Designing a nanobody against the lysine-rich face of a methyltransferase

The target is a class I SAM-dependent methyltransferase from Eubacteriales, a family that transfers methyl groups from S-adenosylmethionine. The site poses a mixed chemical problem. Lysines K31, K95, K175 and K196 make much of it positive, D125 and D126 add a negative patch, and Y195, I176 and I197 offer greasy surface between them. A binder has to answer the charges and cover the greasy parts at once.

Target sequence: MNELITIIFNLFMMPFEKISLNKRRKELITKANGKVLEIGSGGGINFNYYNPKNIESLNVLDLKFNKFILNHKLNKEININYITANAEKLPFEDKYFDTVVVTLTFCAIDNPNKALEEIYRVLKDDGKLIFIEHVLPHDKAYKNLANSLNSTWKKVGKCNINCDTYRNIENANFKISNYEKFGNKVFVFIKGIAYKI

The binder is a nanobody, numbered here sequentially along its chain.

Starting nanobody: EVQLVESGGGLVQPGGSLRLSCAASGYTSNIFLMGWYRQAPGKGREFVAAIFNDGDTNYADSVKGRFTISRDNSKNTVYLQMNSLRAEDTAVYYCAAIPYSSGGSEYWGQGTQVTVSS

Structure prediction before any mutation:
């Protein structure tokens, strides 16, 4: 895919993608409660959507943290712990969290199924996984175009061959509620709330 | 809105059995899963068991093998069969329901007392 075409498409498509994603963040992230783990800080955009009254504590796990997230007003409203760790081996005990939040992160994880096993382990029996994830379109032509236009995905070198995140979550012994596939033919996303079996 | 009414609690000896019922009324087609929680005096509310719309179940480790959750869809009723009861099972048992709708809230019953005492 031509780099110029990628730049032009991103300039015209990103506002619609951003609005659509933020609508789903408002719907789902506000449901996070209790002891919360966020995997992948994403520059702190989810911090705009947490309801502080529902949160006992927030652990944020990423490889690096930027200054914007560290200066966000949410730090003054709830107890936030910033943890540098790999999602494939979470530094938490079994059945500790009420909520795990993952947004636009699974494709950046080398082994997303191992991360899902760890998420299952650290969630309480009635805990929930909130997710919003970028997935590849079914159509091969749109898959190729999406890969060319999504510079965020370039750093991982490939979308995981099991970018069927829905199936991966189910195979990790979750059931998905509030499921929606959204976006357009090129930028496809899924969202939902998953509960342990 | 959904309303939940628990019944079947009572006093039972250790090793005994009880069957709890939770009848759901109102907009029951929106229910994704139903389950049971319990709260002993001075303790937080603890998950016991859940049943999904497709019949899959989930149990807390402390009750696995002793308690069985089941559902009668024709009556919109969920049951908790509690066998081999122990003193530590003494609590108020609450029925809960989680809706499909993304904007819906959890629904809770008023609770039913279970007392296991010799």
């Amino acid at each position: 895919m031509n780099e110029l075409i990628t730049i032009i498409f991103n300039l015209f498509m990103m506002p619609f993608e951003k609005i659509s994603l933020n609508k789903r963040r408002k719907e789902l992230i506000t449901k996070a409660n209790g002891k919360v783990l966020e995997i992948g800080s994403g520059g702190g955009i989810n911090f705009n959507y947490y309801n502080p009254k529902n949160i006992e504590s927030l652990n944020v796990l990423d490889l690096k943290f930027n200054k914007f997230i560290l200066n966000h007003k949410l730090n003054k409203e709830i107890n936030i712990n910033y943890i540098t760790a790999n999602a494939e081996k979470l530094p938490f005990e079994d059945k500790y969290f009420d909520t795990v939040v993952v947004t636009l992160t699974f494709c950046a994880i080398d082994n997303p199924n191992k991360a899902l096993e760890e998420i299952y382990r650290v969630l309480k029996d009635d805990g929930k996984l909130i997710f919003i994830e970028h997935v590849l379109p079914h159509d091969k032509a749109y898959k190729n175009l999406a890969n060319s236009l999504n510079s965020t995905w370039k750093k991982v070198g490939k979308c995981n061959i099991n970018c069927d995140t829905y199936r991966n979550i189910e195979n990790a012994n979750f059931k998905i509620s509030n499921y929606e596939k959204f976006g357009n033919k090129v930028f496809v996303f899924i969202k939902g709330i998953a509960y342990k079996i | 809105e959904v309303q939940l009414v628990e019944s079947g609690g009572g006093l039972v000896q250790p090793g005994g059995s009880l069957r709890l019922s939770c009848a759901a009324s109102g907009y029951t087609s929106n229910i994704f899963l139903m389950g049971w929680y319990r709260q002993a005096p001075g303790k937080g509310r603890e998950f016991v068991a859940a049943i999904f719309n497709d019949g899959d179940t989930n149990y807390a480790d402390s009750v696995k093998g002793r308690f069985t959750i089941s559902r009668d869809n024709s009556k919109n009723t969920v049951y908790l069969q509690m066998n081999s009861l122990r003193a530590e099972d003494t609590a108020v048992y609450y029925c809960a329901a989680i809706p499909y709708s993304s904007g819906g809230s959890e629904y809770w019953g008023q609770g039913t007392q279970v007392t296991v005492s010799s």

In the starting model, F32 in CDR1 and F52 in CDR2 lie against K175 and Y195 of the target. D54 and D56 in CDR2 pair with K175, and D61 in the framework pairs with K95. N58, also in CDR2, hydrogen-bonds to the backbone of D125, while CDR3 reaches K31 and N178. All structures and outcomes here are computed, not measured, so experiments could disagree.

1. What happens when F32 in CDR1 becomes serine and S102 in CDR3 becomes asparagine, F32S with S102N? The pair is far inferior by the score, and the starting design remains the incumbent. F32 had covered K175, I176, S177 and Y195, while the backbone of S102 hydrogen-bonded to K31. The model offers no reliable pose for the double variant. Serine is small and polar, so losing the ring's greasy cover is a likely cause, but S102N may share the blame.

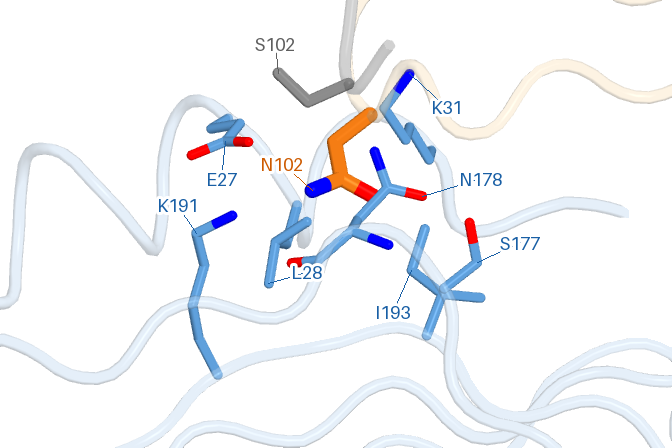
Close-up of S102N laid onto the earlier design's pose, with the old side chain gray, the new one orange and target residues including K31 and N178 blue. Each close-up shows one of several predicted models, with close polar atoms joined by dashes; the description keeps to bonds found in a majority of the models.

2. Can N58 in CDR2 be exchanged for a long, positive side chain, N58->R? By the score this swap is far inferior to the incumbent, which stays. The asparagine side chain hydrogen-bonds to the backbone of the target's D125 and also rests against I197. With arginine the predicted pose is too uncertain to read. Arginine is much larger and may not fit in asparagine's place here, though the contacts cannot confirm that.

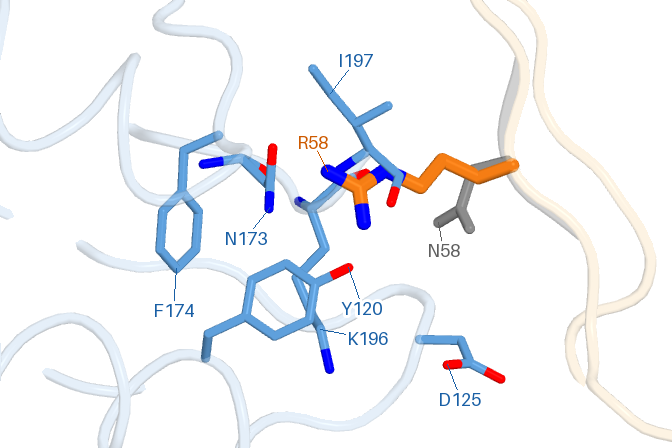
Close-up of N58R laid onto the earlier design's pose, near D125, K196 and I197 of the target.

3. And if N58 turns greasy instead, N58->M, while S102 becomes glutamine, S102->Q? Again the result is far inferior by the score, and the incumbent is kept. Methionine cannot replace asparagine's side-chain hydrogen bond to the D125 backbone, which may matter. S102Q alters the CDR3 residue whose backbone reaches K31, so the two effects cannot be separated, and no trustworthy pose emerges to help.

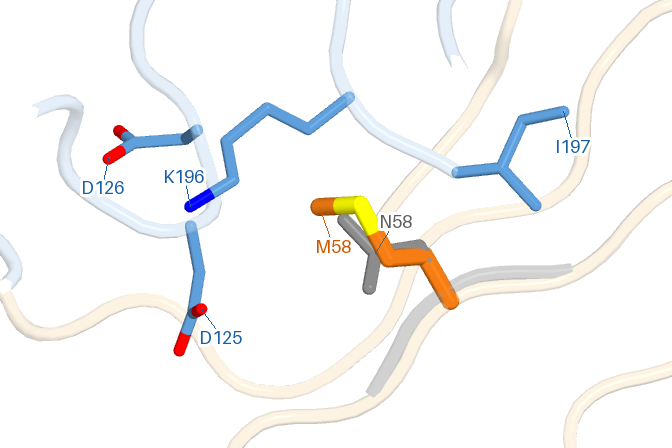
Close-up of N58M laid onto the earlier design's pose, with D125, D126, K196 and I197 of the target.

4. Does D54 in CDR2 need its charge, or will a greasy side chain of similar size do, as in D54->L? The leucine version is far inferior by the score, leaving the incumbent in place. D54 forms a salt bridge with the target's K175. Leucine has no charge to offer that lysine, which probably accounts for much of the loss, although the variant's own contacts cannot be read with confidence.

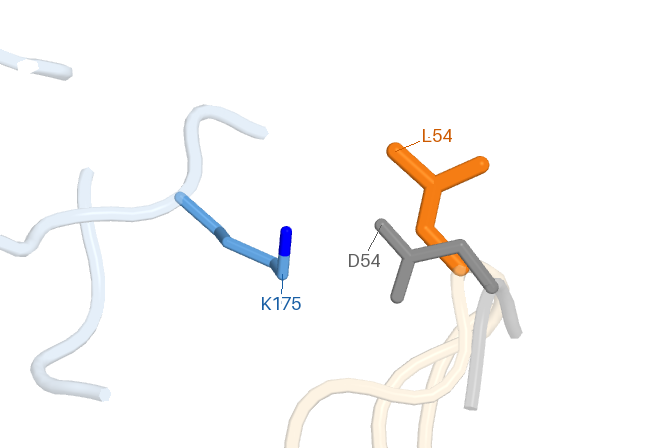
Close-up of D54L laid onto the earlier design's pose, facing K175 of the target.

5. What if Y100 in CDR3 gives up its large ring for a small polar side chain, Y100->N? This swap is superior by the score and becomes the new incumbent. Y100 had contributed a backbone hydrogen bond to N178, whereas N100 makes only slight contact with S177 and N178. The gains appear elsewhere: F52 now also lies against K196, D54 adds packing on K175, and S105 hydrogen-bonds to K31. Perhaps the smaller side chain lets its neighbours settle closer.

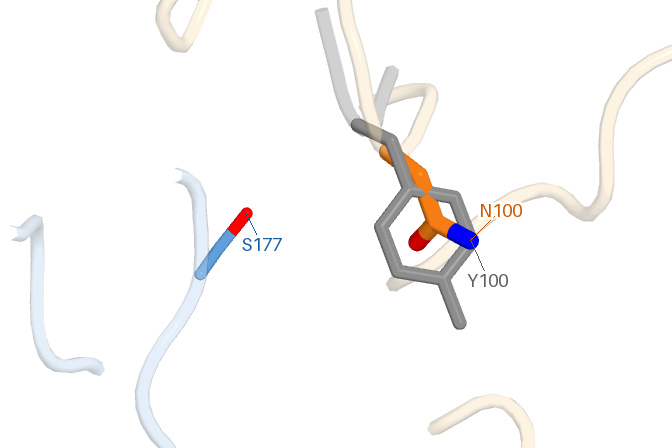
Close-up of Y100N beside S177 of the target.

6. Is F52 in CDR2 useful for its ring, or would any greasy side chain serve, as in F52->L? Leucine proves far inferior by the score, so the swap is not carried forward. In the incumbent, F52 spreads over K175, Y195, K196 and I197. Leucine is still greasy but is smaller and lacks the flat aromatic face, so it probably covers less of this surface. Its predicted placement is unreliable.

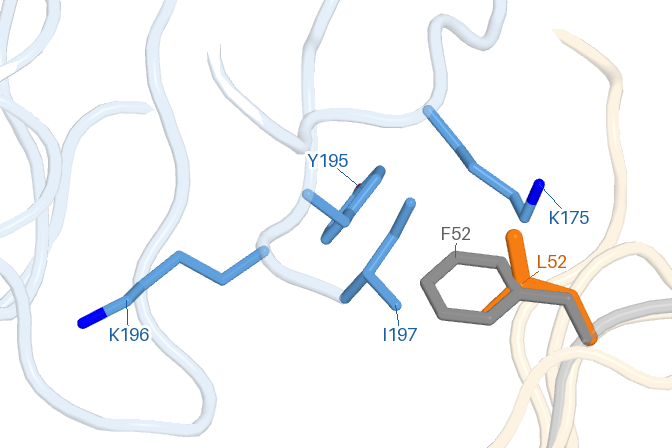
Close-up of F52L laid onto the earlier design's pose, over K175, Y195, K196 and I197 of the target.

7. Then what about keeping the ring and adding a hydroxyl, F52->Y? This too is far inferior by the score, and the incumbent holds. The old contacts at stake are the same four, K175, Y195, K196 and I197. Tyrosine keeps the aromatic ring, so the added polar group may be what is poorly tolerated in this packed spot. Without a dependable pose, that remains a guess.

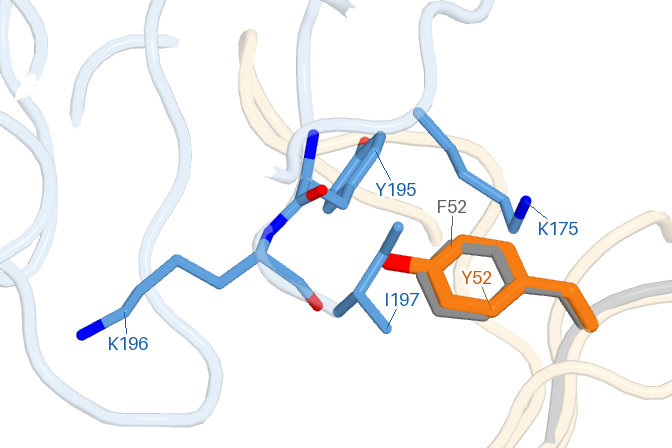
Close-up of F52Y laid onto the earlier design's pose, with K175, Y195, K196 and I197 of the target.

8. How does N58->R fare now that residue 100 is asparagine? By the score it is about level with the incumbent, which therefore stays. R58 keeps a hydrogen bond to the D125 backbone and adds a salt bridge with D125, hydrogen bonds to Y120 and the I197 backbone, and packing on D125, K196 and I197. It also sits near K95 and K196, and that like-charge repulsion may offset the gains. The same swap failed beside Y100, so its effect depends on residue 100.

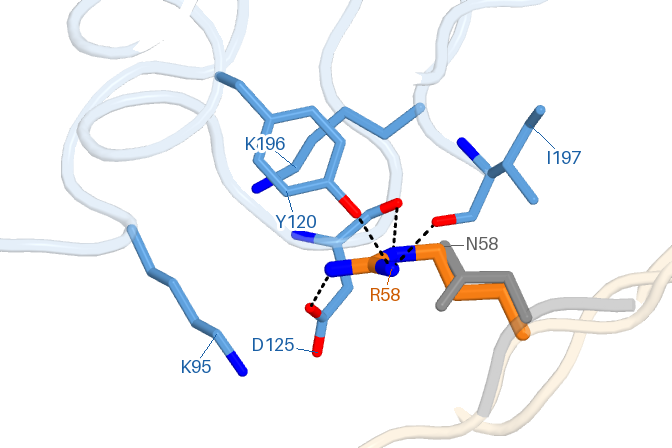
Close-up of N58R among K95, Y120, D125, K196 and I197 of the target.

9. Would F32 in CDR1 accept an extra hydroxyl, F32->Y? The tyrosine variant is far inferior by the score and is dropped. F32 lies against K175, I176, S177 and Y195 of the target. The only chemical difference is one polar group, so this contact surface may have no good place for it, though the model gives no firm pose to check.

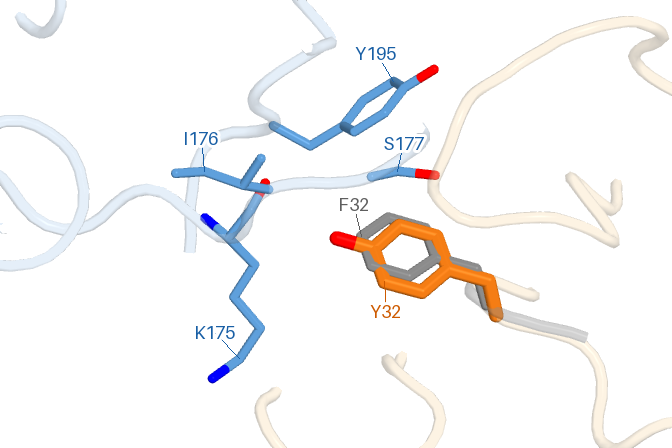
Close-up of F32Y laid onto the earlier design's pose, against K175, I176, S177 and Y195 of the target.

10. Does D54->L look any different in the N100 background? It is once more far inferior by the score, and the incumbent is unchanged. Here D54 both packs on K175 and forms a salt bridge with it. Leucine could keep some packing but not the charge pairing, the likeliest reason for the loss, and its contacts are again too uncertain to list.

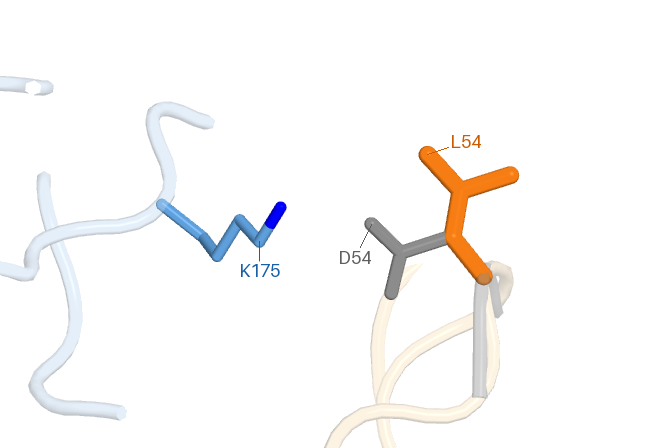
Close-up of D54L near K175 of the target.

11. What if both phenylalanines change together, F32->K and F52->L? The double swap is far inferior by the score, and neither change is kept. F32 and F52 together cover K175, I176, S177, Y195, K196 and I197. F52L alone had already failed on this same incumbent, so the trial says little about F32K by itself. Still, placing a positive lysine beside K175 would be expected to cause repulsion.

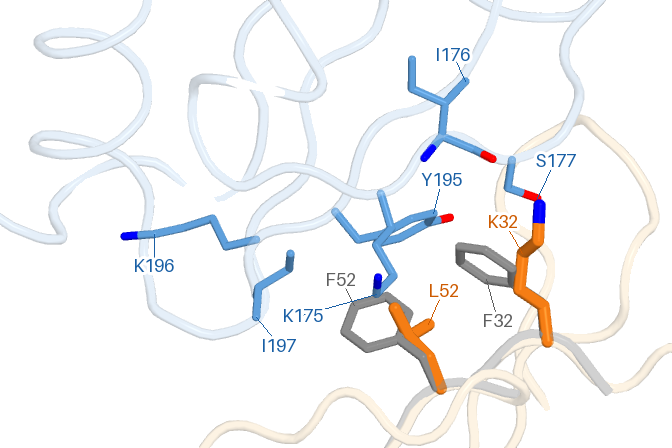
Close-up of F52L and F32K laid onto the earlier design's pose, with K175, Y195 and K196 among the target residues.

12. Can a smaller greasy side chain replace the ring at 32, F32->V? Valine is far inferior by the score, so F32 remains. It is greasy like phenylalanine but much smaller and not aromatic, and probably cannot cover K175, I176, S177 and Y195 as fully. No well-defined pose is predicted.

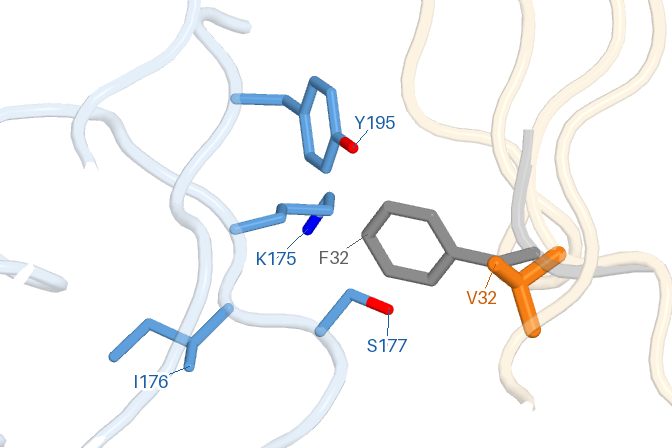
Close-up of F32V laid onto the earlier design's pose, near K175, I176, S177 and Y195 of the target.

13. How about histidine at two positions, F32->H in CDR1 and N100->H in CDR3? Together they are far inferior by the score, and the incumbent survives. Histidine is aromatic but more polar than phenylalanine, which may suit F32's place against K175, I176, S177 and Y195 poorly. N100 had only slight contact with S177 and N178. The share owed to each swap is unknown, and the pose is not dependable.

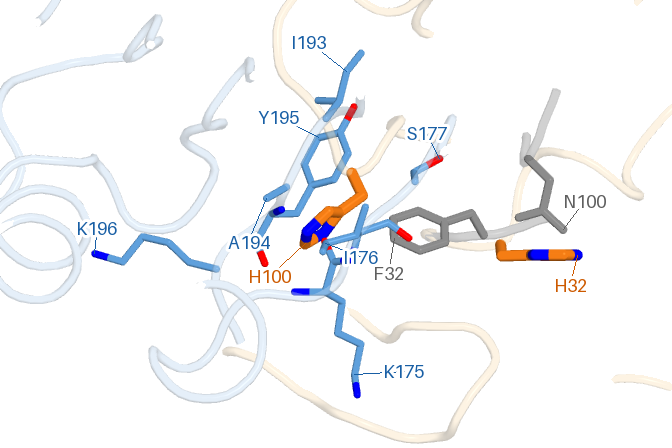
Close-up of F32H and N100H laid onto the earlier design's pose, with K175, S177 and Y195 among the target residues.

14. What does N58->R do when L33 in CDR1 also becomes methionine, L33->M? The pair is superior by the score and is carried forward as the new incumbent. M33 rests on Y195 just as L33 did, and R58 makes the same contacts as in its earlier trial on this background, including the D125 salt bridge. N100 now hydrogen-bonds to the N178 backbone, G103 adds a backbone hydrogen bond to N178, and F52 loses K196. Since N58R alone was level, L33M seems to help, but it was never tried by itself.

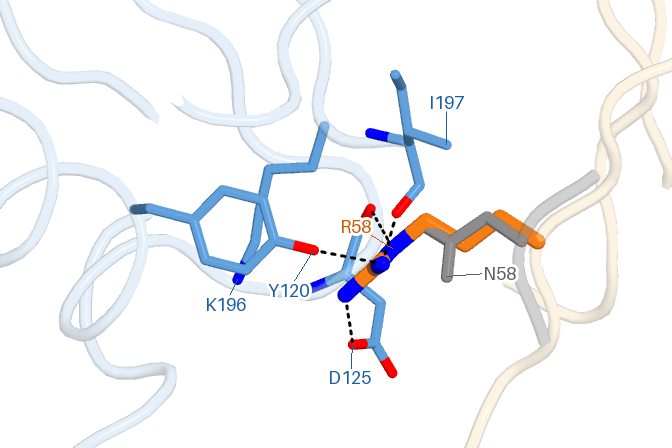
Close-up of N58R with Y120, D125, K196 and I197 of the target.

15. Finally for CDR3, what if S102 loses its side chain altogether, S102->G? Glycine is superior by the score and takes over as the incumbent. S102 had made only slight contact with E27 and N178, while the backbone of G102 hydrogen-bonds to N178. D61 is also no longer close to the like-charged D125. Glycine's flexibility may let the loop approach N178 better.

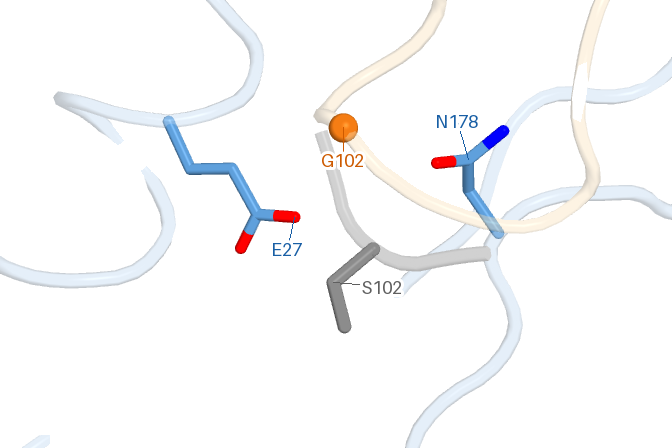
Close-up of S102G near E27 and N178 of the target.

The last incumbent is the best design of the run, carrying L33M, N58R, Y100N and S102G. By the score it is far superior to the start, and its predicted interface is held with moderate confidence.

Final nanobody: EVQLVESGGGLVQPGGSLRLSCAASGYTSNIFMMGWYRQAPGKGREFVAAIFNDGDTRYADSVKGRFTISRDNSKNTVYLQMNSLRAEDTAVYYCAAIPNSGGGSEYWGQGTQVTVSS

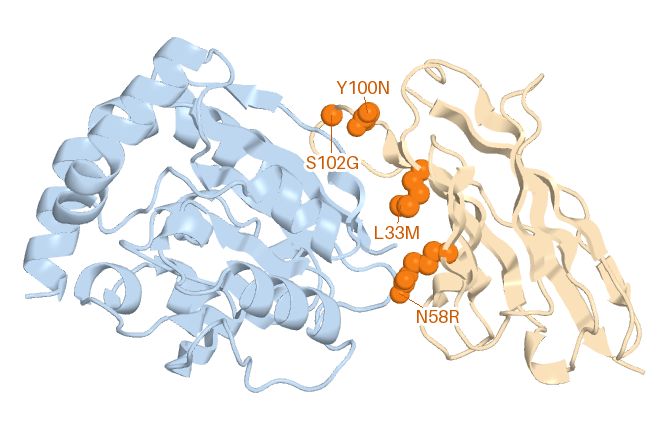
The whole final complex, with the target pale blue, the binder pale orange and the side chains that differ from the start shown as orange spheres.

What does this target want from a binder? The predictions favor phenylalanine at 32 and 52, where the rings cover K175 and Y195. Tyrosine failed at both, as did the smaller V32 and L52; serine, lysine and histidine at 32 failed only in company with other swaps. They also favor an acid at 54 to pair with K175, since leucine failed there twice.

Position 58 depends on its surroundings. Arginine can pair with D125, but it failed beside Y100 and was merely level beside N100 until L33M joined it. Methionine at 58 is unproven, having been tried only with S102Q. Methionine at 33 keeps the contact with Y195 and looks mildly promising.

In CDR3, the predictions favor a small polar asparagine over tyrosine at 100 and glycine over serine at 102, in a loop whose backbone meets N178. What to avoid, then, is polar or undersized replacements for the two phenylalanines, loss of the charge facing K175, and judging position 58 without checking residue 100.